The target was the RRM domain-containing protein from Helobdella robusta.

Target sequence: EVDGRSIWVGNVDYGATLKGMNKHFEQCGLIKSTKILRDKYSGKPKGFAYIEFLDVVSIKLALKLNESLFCGRQIKVTAKRTNIHGLSTTDRKPRGRGIRSRG

Starting nanobody binder (numbered sequentially along the chain): QVQLQESGGGLVQAGGSLRLSCAASGRTFSIESMGWFRQAPGKEREFVAAINLSSGRTYDADSVKGRFAISRDNAKNTVYLQMNSLKPEDTAVYYCAAQVAPSGSTKSTAKNYWGQGTQVTVSS

Predicted starting complex, target first:
Amino acid sequence: EVDGRSIWVGNVDYGATLKGMNKHFEQCGLIKSTKILRDKYSGKPKGFAYIEFLDVVSIKLALKLNESLFCGRQIKVTAKRTNIHGLSTTDRKPRGRGIRSRG
Amino acid sequence: QVQLQESGGGLVQAGGSLRLSCAASGRTFSIESMGWFRQAPGKEREFVAAINLSSGRTYDADSVKGRFAISRDNAKNTVYLQMNSLKPEDTAVYYCAAQVAPSGSTKSTAKNYWGQGTQVTVSS
């Protein structure tokens, strides 16, 4: 429902603003809400944001902005989904310490 | 090309009601969704309510849930925002917006259209 109309945006520059995020993603459709995640202790941005669109059609358009340049960085854009299948956007899976080659 | 014209704004006392209208003209057959956003002085524009024109599904912001209702006149490509139980914090310029689906072209962007805005002022 809400997650089906939402994206997760990663590698977001710490200087990014809600206004800037909205301007970048409005080409995908009308935006219901944008939230830049912050560390509750330091108040510093975490480098991630959520954007909820009005219509699910906007998700396909927003995914095409994966690796686009925003605030001088190539951002990550993925669909925000429930963790039914262990979607890789969660941090529950072991990472970075496994026996895995680096690409 | 879609043009949007808002009407119905004005001054009203807290607890009162207003009904905003937004008439769409031009290539209205391509509009996917219509809705309302608002912007108070010194604040970011925020979502208020919207209706998906193919499904009829409506959405509203938590801040207006239960007080505002969006509806549509299909024959005239007009949407309405019934605003009840108005509060001073509802004071803002209200903008009508429309989202048009991307065409089958290689350019895969949505086209968003905005009205000029109508002022709503709620006095205490």
């Amino acid at each position: 429902e809400v997650d089906g109309r939402s994206i997760w945006v990663g590698n977001v520059d710490y200087g990014a603003t809600l206004k800037g995020m909205n301007k970048h993603f409005e080409q995908c459709g009308l935006i219901k809400s944008t939230k830049i995640l912050r560390d509750k202790y330091s108040g510093k941005p975490k480098g991630f944001a959520y954007i909820e669109f009005l219509d699910v059609v906007s998700i396909k358009l927003a995914l095409k902005l994966n690796e686009s340049l925003f605030c001088g960085r190539q951002i990550k854009v993925t669909a925000k989904r429930t963790n039914i299948h262990g979607l890789s956007t969660t941090d529950r899976k072991p990472r970075g310490r496994g026996i895995r080659s680096r690409g | 090309q879609v043009q949007l014209q808002e009407s119905g704004g004005g001054l009203v006392q807290a607890g009162g009601s207003l009904r905003l209208s937004c008439a769409a003209s031009g290539r209205t057959f391509s509009i996917e969704s219509m809705g309302w956003f608002r912007q108070a002085p010194g604040k970011e524009r925020e979502f208020v309510a919207a209706i998906n024109l193919s499904s009829g599904r409506t959405y509203d912001a938590d801040s207006v849930k239960g007080r505002f209702a969006i509806s549509r006149d299909n024959a005239k490509n007009t949407v309405y925002l019934q605003m009840n139980s108005l509060k001073p914090e509802d004071t803002a310029v209200y903008y009508c917006a429309a989202q048009v689906a991307p065409s089958g072209s290689t350019k895969s962007t949505a086209k968003n259209y905005w009205g000029q805005g109508t002022q709503v002022t709620v006095s205490s």

All structures and binding effects described here, however plausible, were predicted rather than measured.

## Mutant 1

With Q99->L + P102->R + N112->D applied, binding was predicted to be maintained, though in a different pose. In the binder's CDR3, L99 gave up a hydrogen bond to the target L30 backbone and lay against target L30, I31 and L54. D112 exchanged contacts with target E26, G29 and L30 for a salt bridge to target K32 and packing on target L54. R102 lost the proline's contact with target L61. Gains and losses apparently balanced, and the starting design remained the parent.

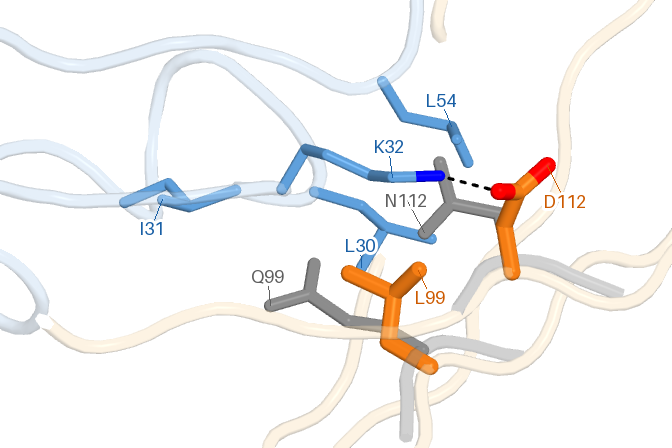
Q99->L and N112->D near target L30, I31, K32 and L54, with the old binder laid onto the new pose (old side chains gray, new orange, target blue). These views use one predicted model apiece and draw its polar contacts as dashes; the text goes by what most predictions agree on, which may be fewer bonds.

## Mutant 2

When A50->V + S108->G + A110->V was made, predicted binding was far poorer, and no reliable pose emerged. In the parent, binder A50 (CDR2) rested on target L54, A110 (CDR3) formed a backbone hydrogen bond with target Q27, and S108 was peripheral. Branched valines may have crowded these sites, or glycine may have loosened the loop.

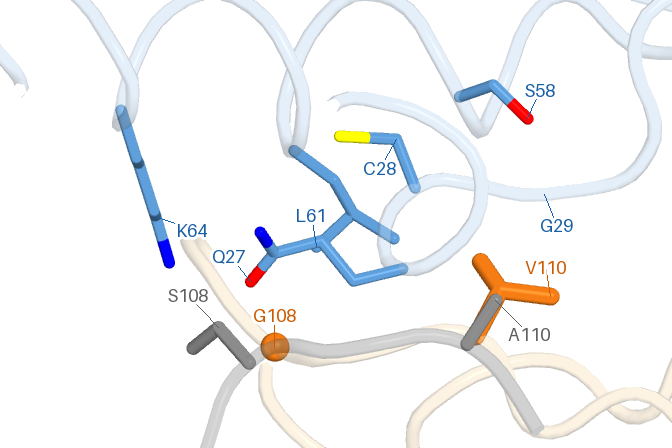
A110->V and S108->G, laid onto the parent's pose, near target Q27, C28, G29, L61 and K64.

## Mutant 3

A97->V weakened predicted binding. At the base of CDR3, valine still touched target L30, but binder W114 lost that residue, P102 lost target L61 and N112 lost target G29. Binder R57 also approached the like-charged target R5. The extra bulk probably pushed neighbouring contacts apart.

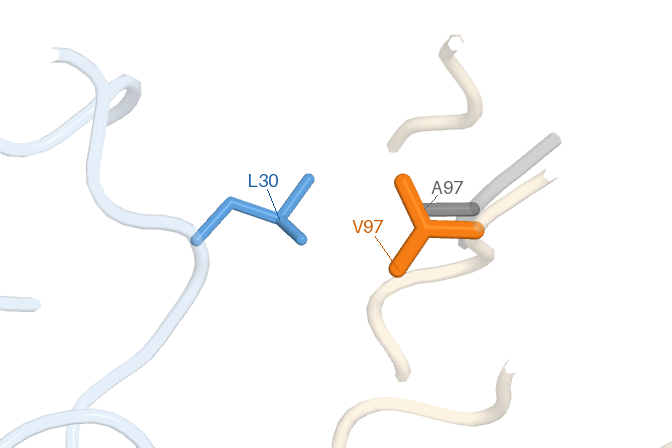
A97->V beside target L30.

## Mutant 4

A98->G + N112->H rendered the binder less potent than the parent in the prediction. Binder position 98 only grazed target L30 in either form. H112 packed against target E26 and L30 but lacked asparagine's hydrogen bond to the E26 backbone, and framework E44 left target K19. Either the missing bond or a more flexible CDR3 could have been responsible.

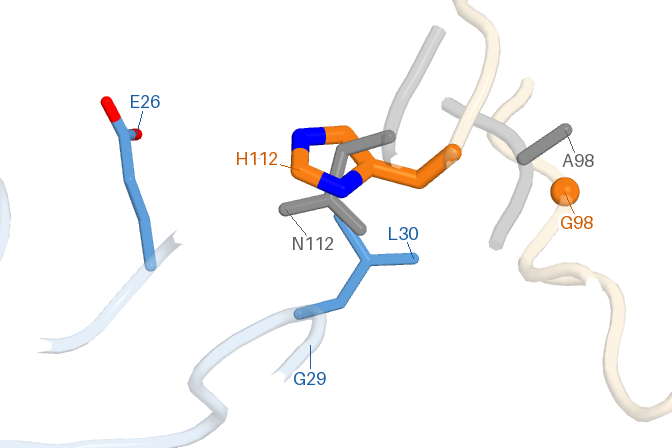
N112->H and A98->G near target E26, G29 and L30.

## Mutant 5

With Y59->A + N112->K, computed binding came out weaker than for the parent, and the binder could not be placed with confidence. Alanine removed the CDR2 ring that had lain against target R5. Lysine replaced a short amide suited to bonding with the target E26 backbone. Neither effect was isolated.

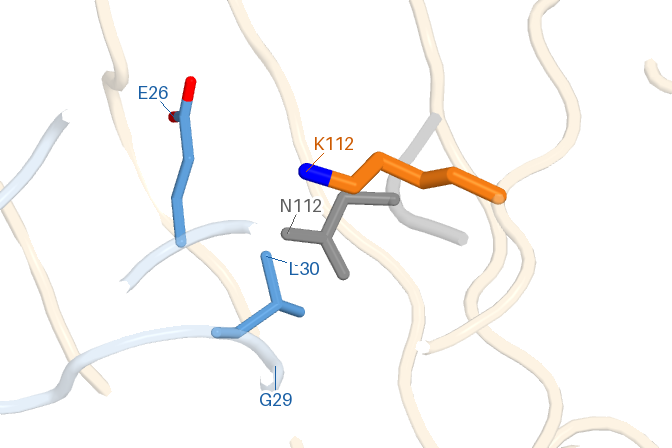
N112->K near target E26, G29 and L30.

## Mutant 6

The N52->T + P102->L mutant was impaired in predicted binding. Binder N52, in CDR2, had hydrogen-bonded to target D55, whereas the shorter threonine scarcely reached it. L102 did not keep the proline's contact with target L61, perhaps because the loop changed shape. Each edit thus removed an interaction without supplying another.

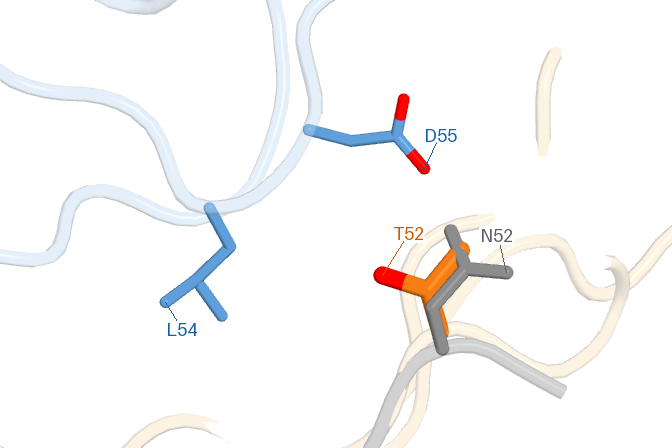
N52->T near target L54 and D55.

## Mutant 7

With N52->R + T109->R applied, predicted binding was enhanced. Binder R52 replaced the hydrogen bond to target D55 with a salt bridge, despite lying near the positive target R5. In CDR3, R109 only brushed target Q27, on which threonine had packed. The salt bridge was the likelier source of the gain, although the edits were not tested separately. This mutant became the parent.

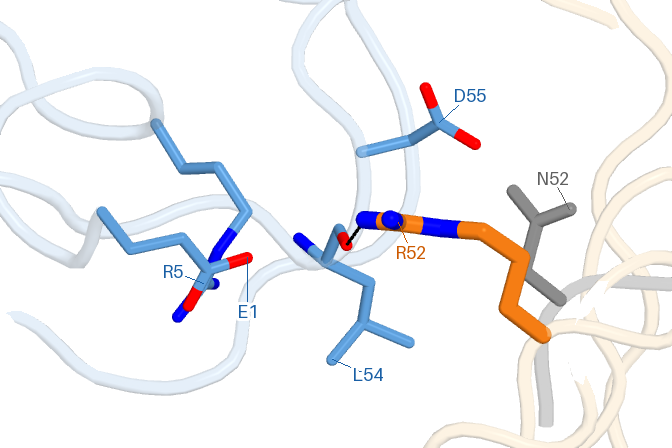
N52->R among target E1, R5, L54 and D55.

## Mutant 8

When A110->G was made, binding was expected to be poorer. Binder A110 had packed on target C28 and paired its backbone with that of target Q27. Glycine lost both interactions, and a new bond from binder N112 to the target G29 backbone did not appear to compensate. In this parent, alanine may have held the loop in a bonding geometry.

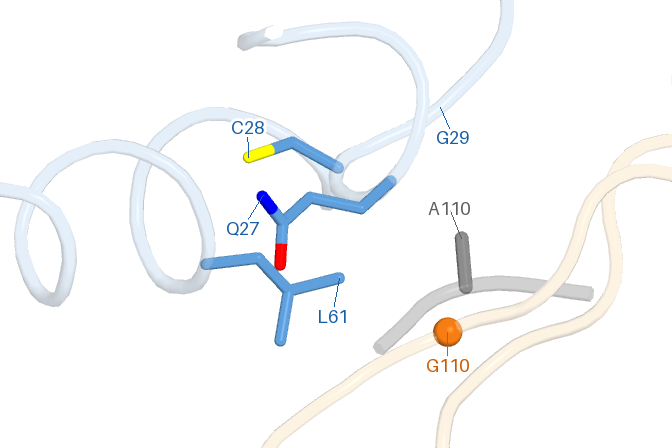
A110->G near target Q27, C28, G29 and L61.

## Mutant 9

A50->M + Y59->W greatly weakened predicted binding and left no dependable pose. In the parent, binder A50 sat against target L54, while Y59 hydrogen-bonded to target E1 and packed on target R5 and K32. Both edits enlarged CDR2 side chains already in contact, and tryptophan also removed the hydroxyl, so crowding or a lost bond was plausible.

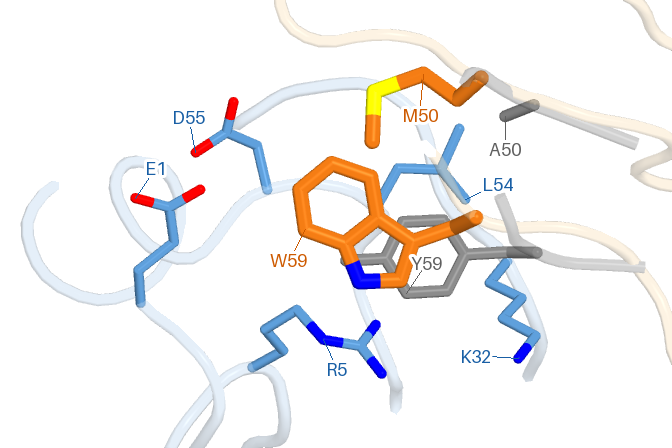
Y59->W and A50->M near target E1, R5, K32, L54 and D55.

## Mutant 10

Q99->V made the binder much less potent than the parent in the model. Valine kept the packing on target G29 and L30 but could not reproduce glutamine's hydrogen bonds to the L30 backbone and target S58. Binder S33 gained a bond to target D55. The short side chain apparently gave up polar contacts without covering more surface.

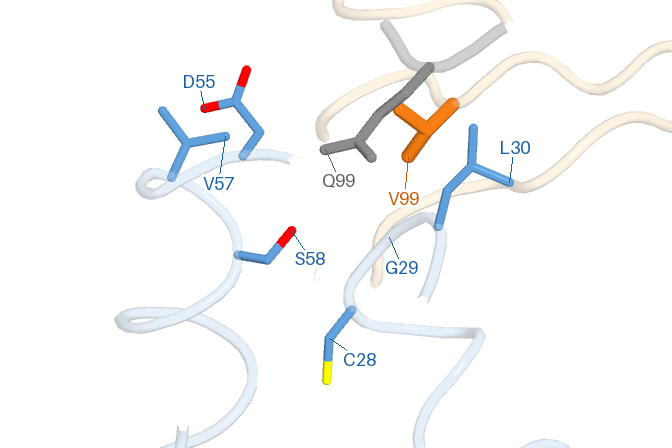
Q99->V near target C28, G29, L30, D55, V57 and S58.

## Mutant 11

With E32->D + K107->L + S108->Y, predicted binding came out far weaker than for the parent, with no trustworthy pose. Aspartate retained the negative charge that binder E32 (CDR1) had placed near target D55. Binder K107 and S108 had only skimmed the target helix bearing L61 and K64. These sparse contacts did not explain so large a loss.

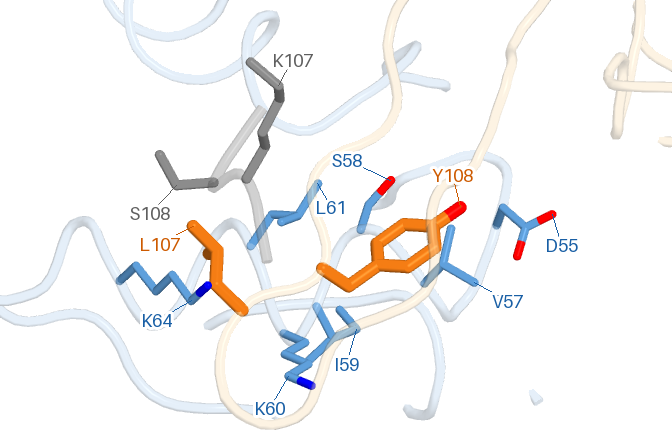
S108->Y and K107->L, laid onto the parent's pose, near target D55, V57, S58, L61 and K64.

## Mutant 12

Predicted binding of the R109->I + N112->T mutant was severely impaired. Binder I109 gained packing on target Q27, and T112 preserved the bond to the target E26 backbone while losing target G29. Elsewhere, binder A97 and W114 both came off target L30, and E44 off target K19. Reduced cover of L30 may have contributed, but neither edit could be singled out.

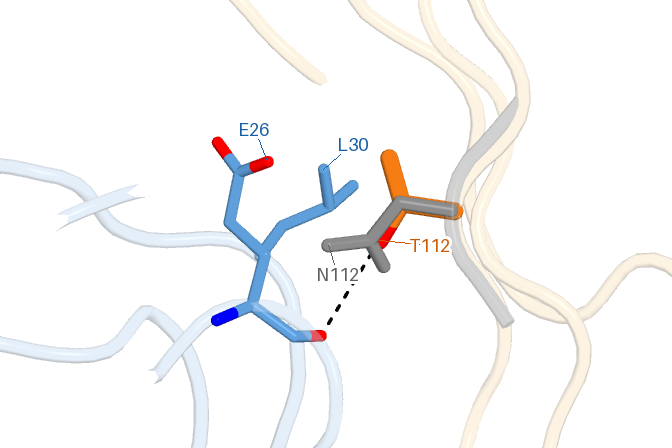
N112->T near target E26 and L30, with the old binder laid onto the new pose.

## Mutant 13

With A98->P + S108->T applied, modelled binding was sharply reduced. Binder P98 stayed marginal to target L30. T108 took over the backbone bond with target Q27 from binder A110, P102 reached target V57, and framework R45 lost its salt bridge to target E26. This suggested a shifted CDR3, possibly because proline constrained the loop's base.

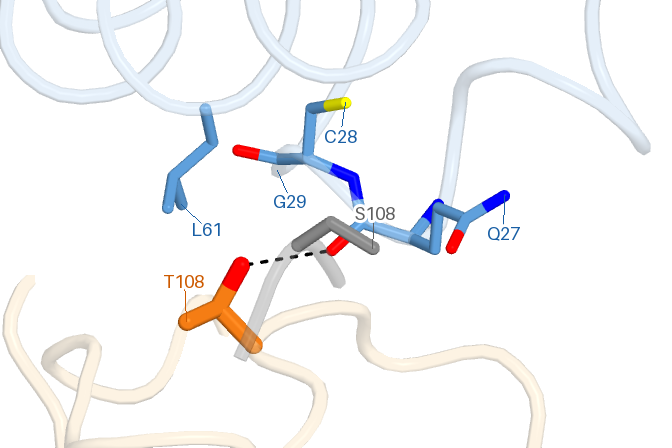
S108->T near target Q27, C28, G29 and L61, with the old binder laid onto the new pose.

## Mutant 14

When R57->S + A97->T + T106->D was made, predicted binding was poorer. Serine removed a CDR2 salt bridge to target E1, and D106 lost a faint contact with target K64. Binder T97 still met target L30, but framework F37 no longer did, and the bridge from binder R45 to target E26 disappeared. As with valine, branching at position 97 may have disturbed nearby packing.

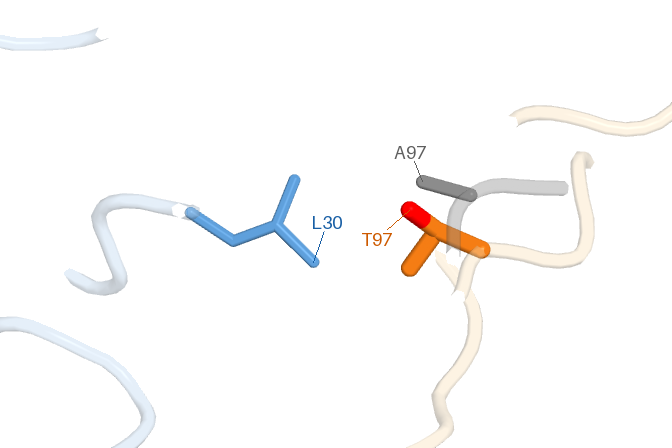
A97->T beside target L30.

## Mutant 15

A110->Q + N112->V weakened computed binding. Binder Q110 lost the backbone bond with target Q27, and V112 kept its packing on target G29 and L30 but not the bond to target E26. Binder Y59 moved from target R5 to L54, and A97 left target L30. Losing both bonds to this stretch of target backbone was a plausible cause.

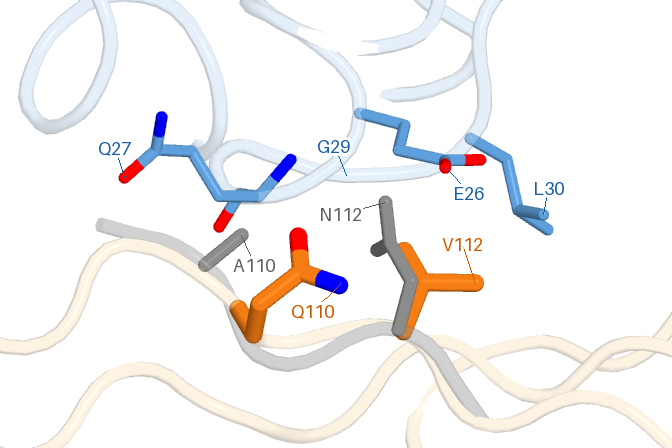
A110->Q and N112->V near target E26, Q27, G29 and L30, with the old binder laid onto the new pose.

## Mutant 16

Q99->F rendered the binder more potent than the parent in the prediction. The ring gave up glutamine's two hydrogen bonds but spread across target C28, G29, L30, D55 and V57. Binder S33 and N112 gained bonds to target D55 and the G29 backbone, respectively, while A110 lost its bond with target Q27. Broad aromatic packing apparently outweighed the polar losses, and this mutant became the parent.

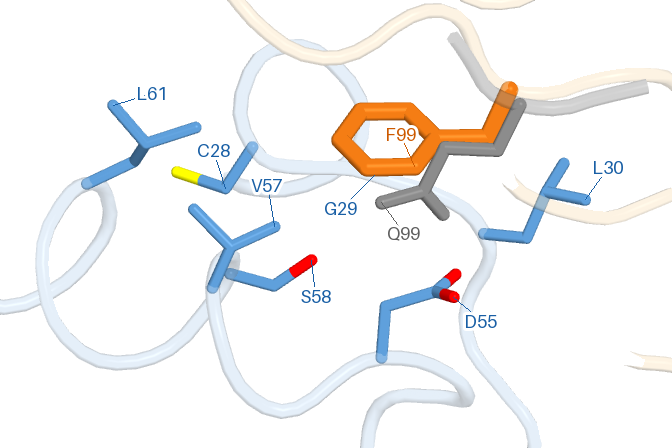
Q99->F among target C28, G29, L30, D55, V57, S58 and L61.

## Mutant 17

With R52->K + F99->V, predicted binding came out far weaker than for the parent. Binder K52 kept the salt bridge to target D55 but lacked arginine's bond to the target L54 backbone. V99 touched only target L30, although binder A110 regained its bond with target Q27. Given mutant 10, valine probably accounted for much of the loss.

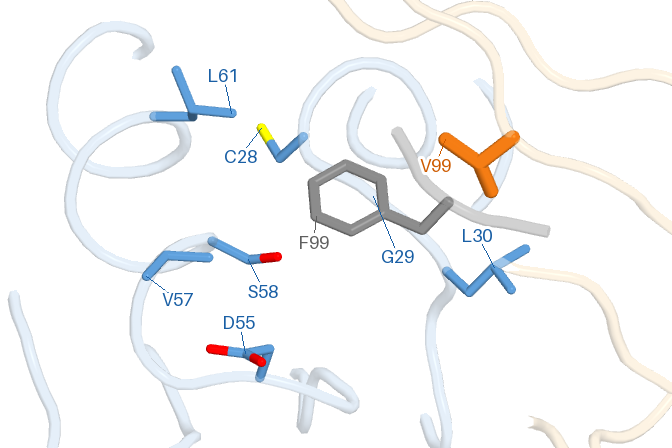
F99->V near target C28, G29, L30, D55, V57, S58 and L61.

## Mutant 18

The F99->L + A110->N mutant was strongly impaired in modelled binding. Binder L99 retained only target G29 and D55. N110 added backbone-directed bonds to target Q27 and C28 and packed on target L61, but binder P102 lost L61 and R52 lost its bond to target L54. The new bonds seemingly could not offset these losses and the missing ring.

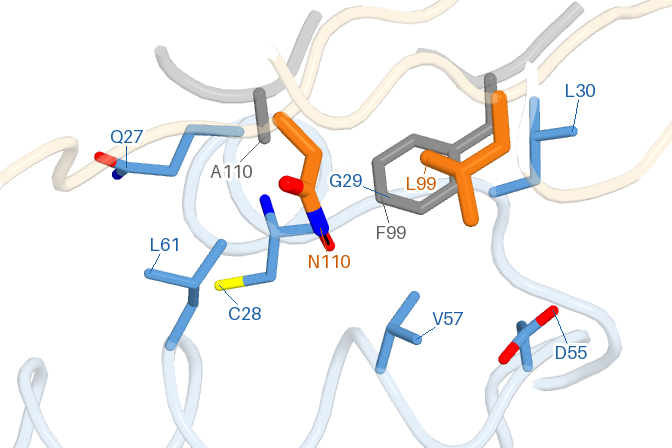
F99->L and A110->N near target Q27, C28, G29, L30, D55, V57 and L61.

## Mutant 19

With R52->W + A110->G + N112->T applied, predicted binding was enhanced, and the edits were kept. Binder W52 traded the salt bridge for packing on target L54 and D55 and a hydrogen bond to D55. G110 restored the backbone bond with target Q27, on which binder F99 and R109 now packed. T112 left target G29 and L30 but kept the bond to the target E26 backbone, and framework W114 also bonded to E26. Both the glycine and the threonine had appeared in earlier mutants with poorer predictions, so their effects probably depended on context.

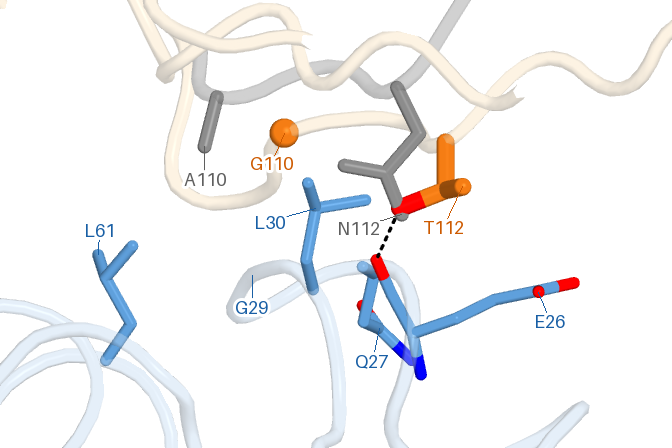
N112->T and A110->G near target E26, Q27, G29, L30 and L61.

## Design preferences of the target

Mutant 19 was the best design overall, with a confidently modelled interface and far better predicted binding than the start. It carried N52->W + Q99->F + T109->R + A110->G + N112->T.

Final sequence: QVQLQESGGGLVQAGGSLRLSCAASGRTFSIESMGWFRQAPGKEREFVAAIWLSSGRTYDADSVKGRFAISRDNAKNTVYLQMNSLKPEDTAVYYCAAFVAPSGSTKSRGKTYWGQGTQVTVSS

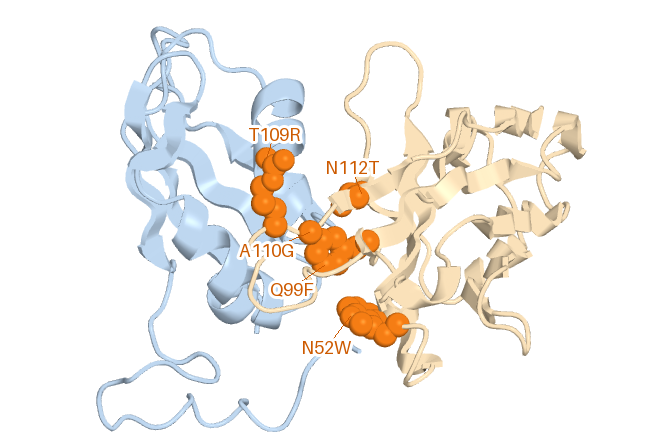
The final complex, with the target pale blue, the binder pale orange and side chains differing from the start as orange spheres.

The predictions favored an aromatic ring at binder position 99, covering target Q27 to L30; this was the only gain isolated by a single edit. At position 52 they favored a large side chain able to bond to target D55, either arginine or, in the final combination, tryptophan. Binder F47 and Y59 packed on target K32 and L54, P102 on target L61, and R109 on target Q27. Small residues at 110 and 112 bonded to the target backbone at Q27 and E26, with glycine and threonine favored only alongside F99 and W52.

The predictions disfavored valine at binder position 99, leucine in place of F99, and branched residues at 97. Enlarging A50, replacing A98, Y59 or S108, and placing bulky residues at 110 also accompanied poorer predicted binding, though always together with other edits.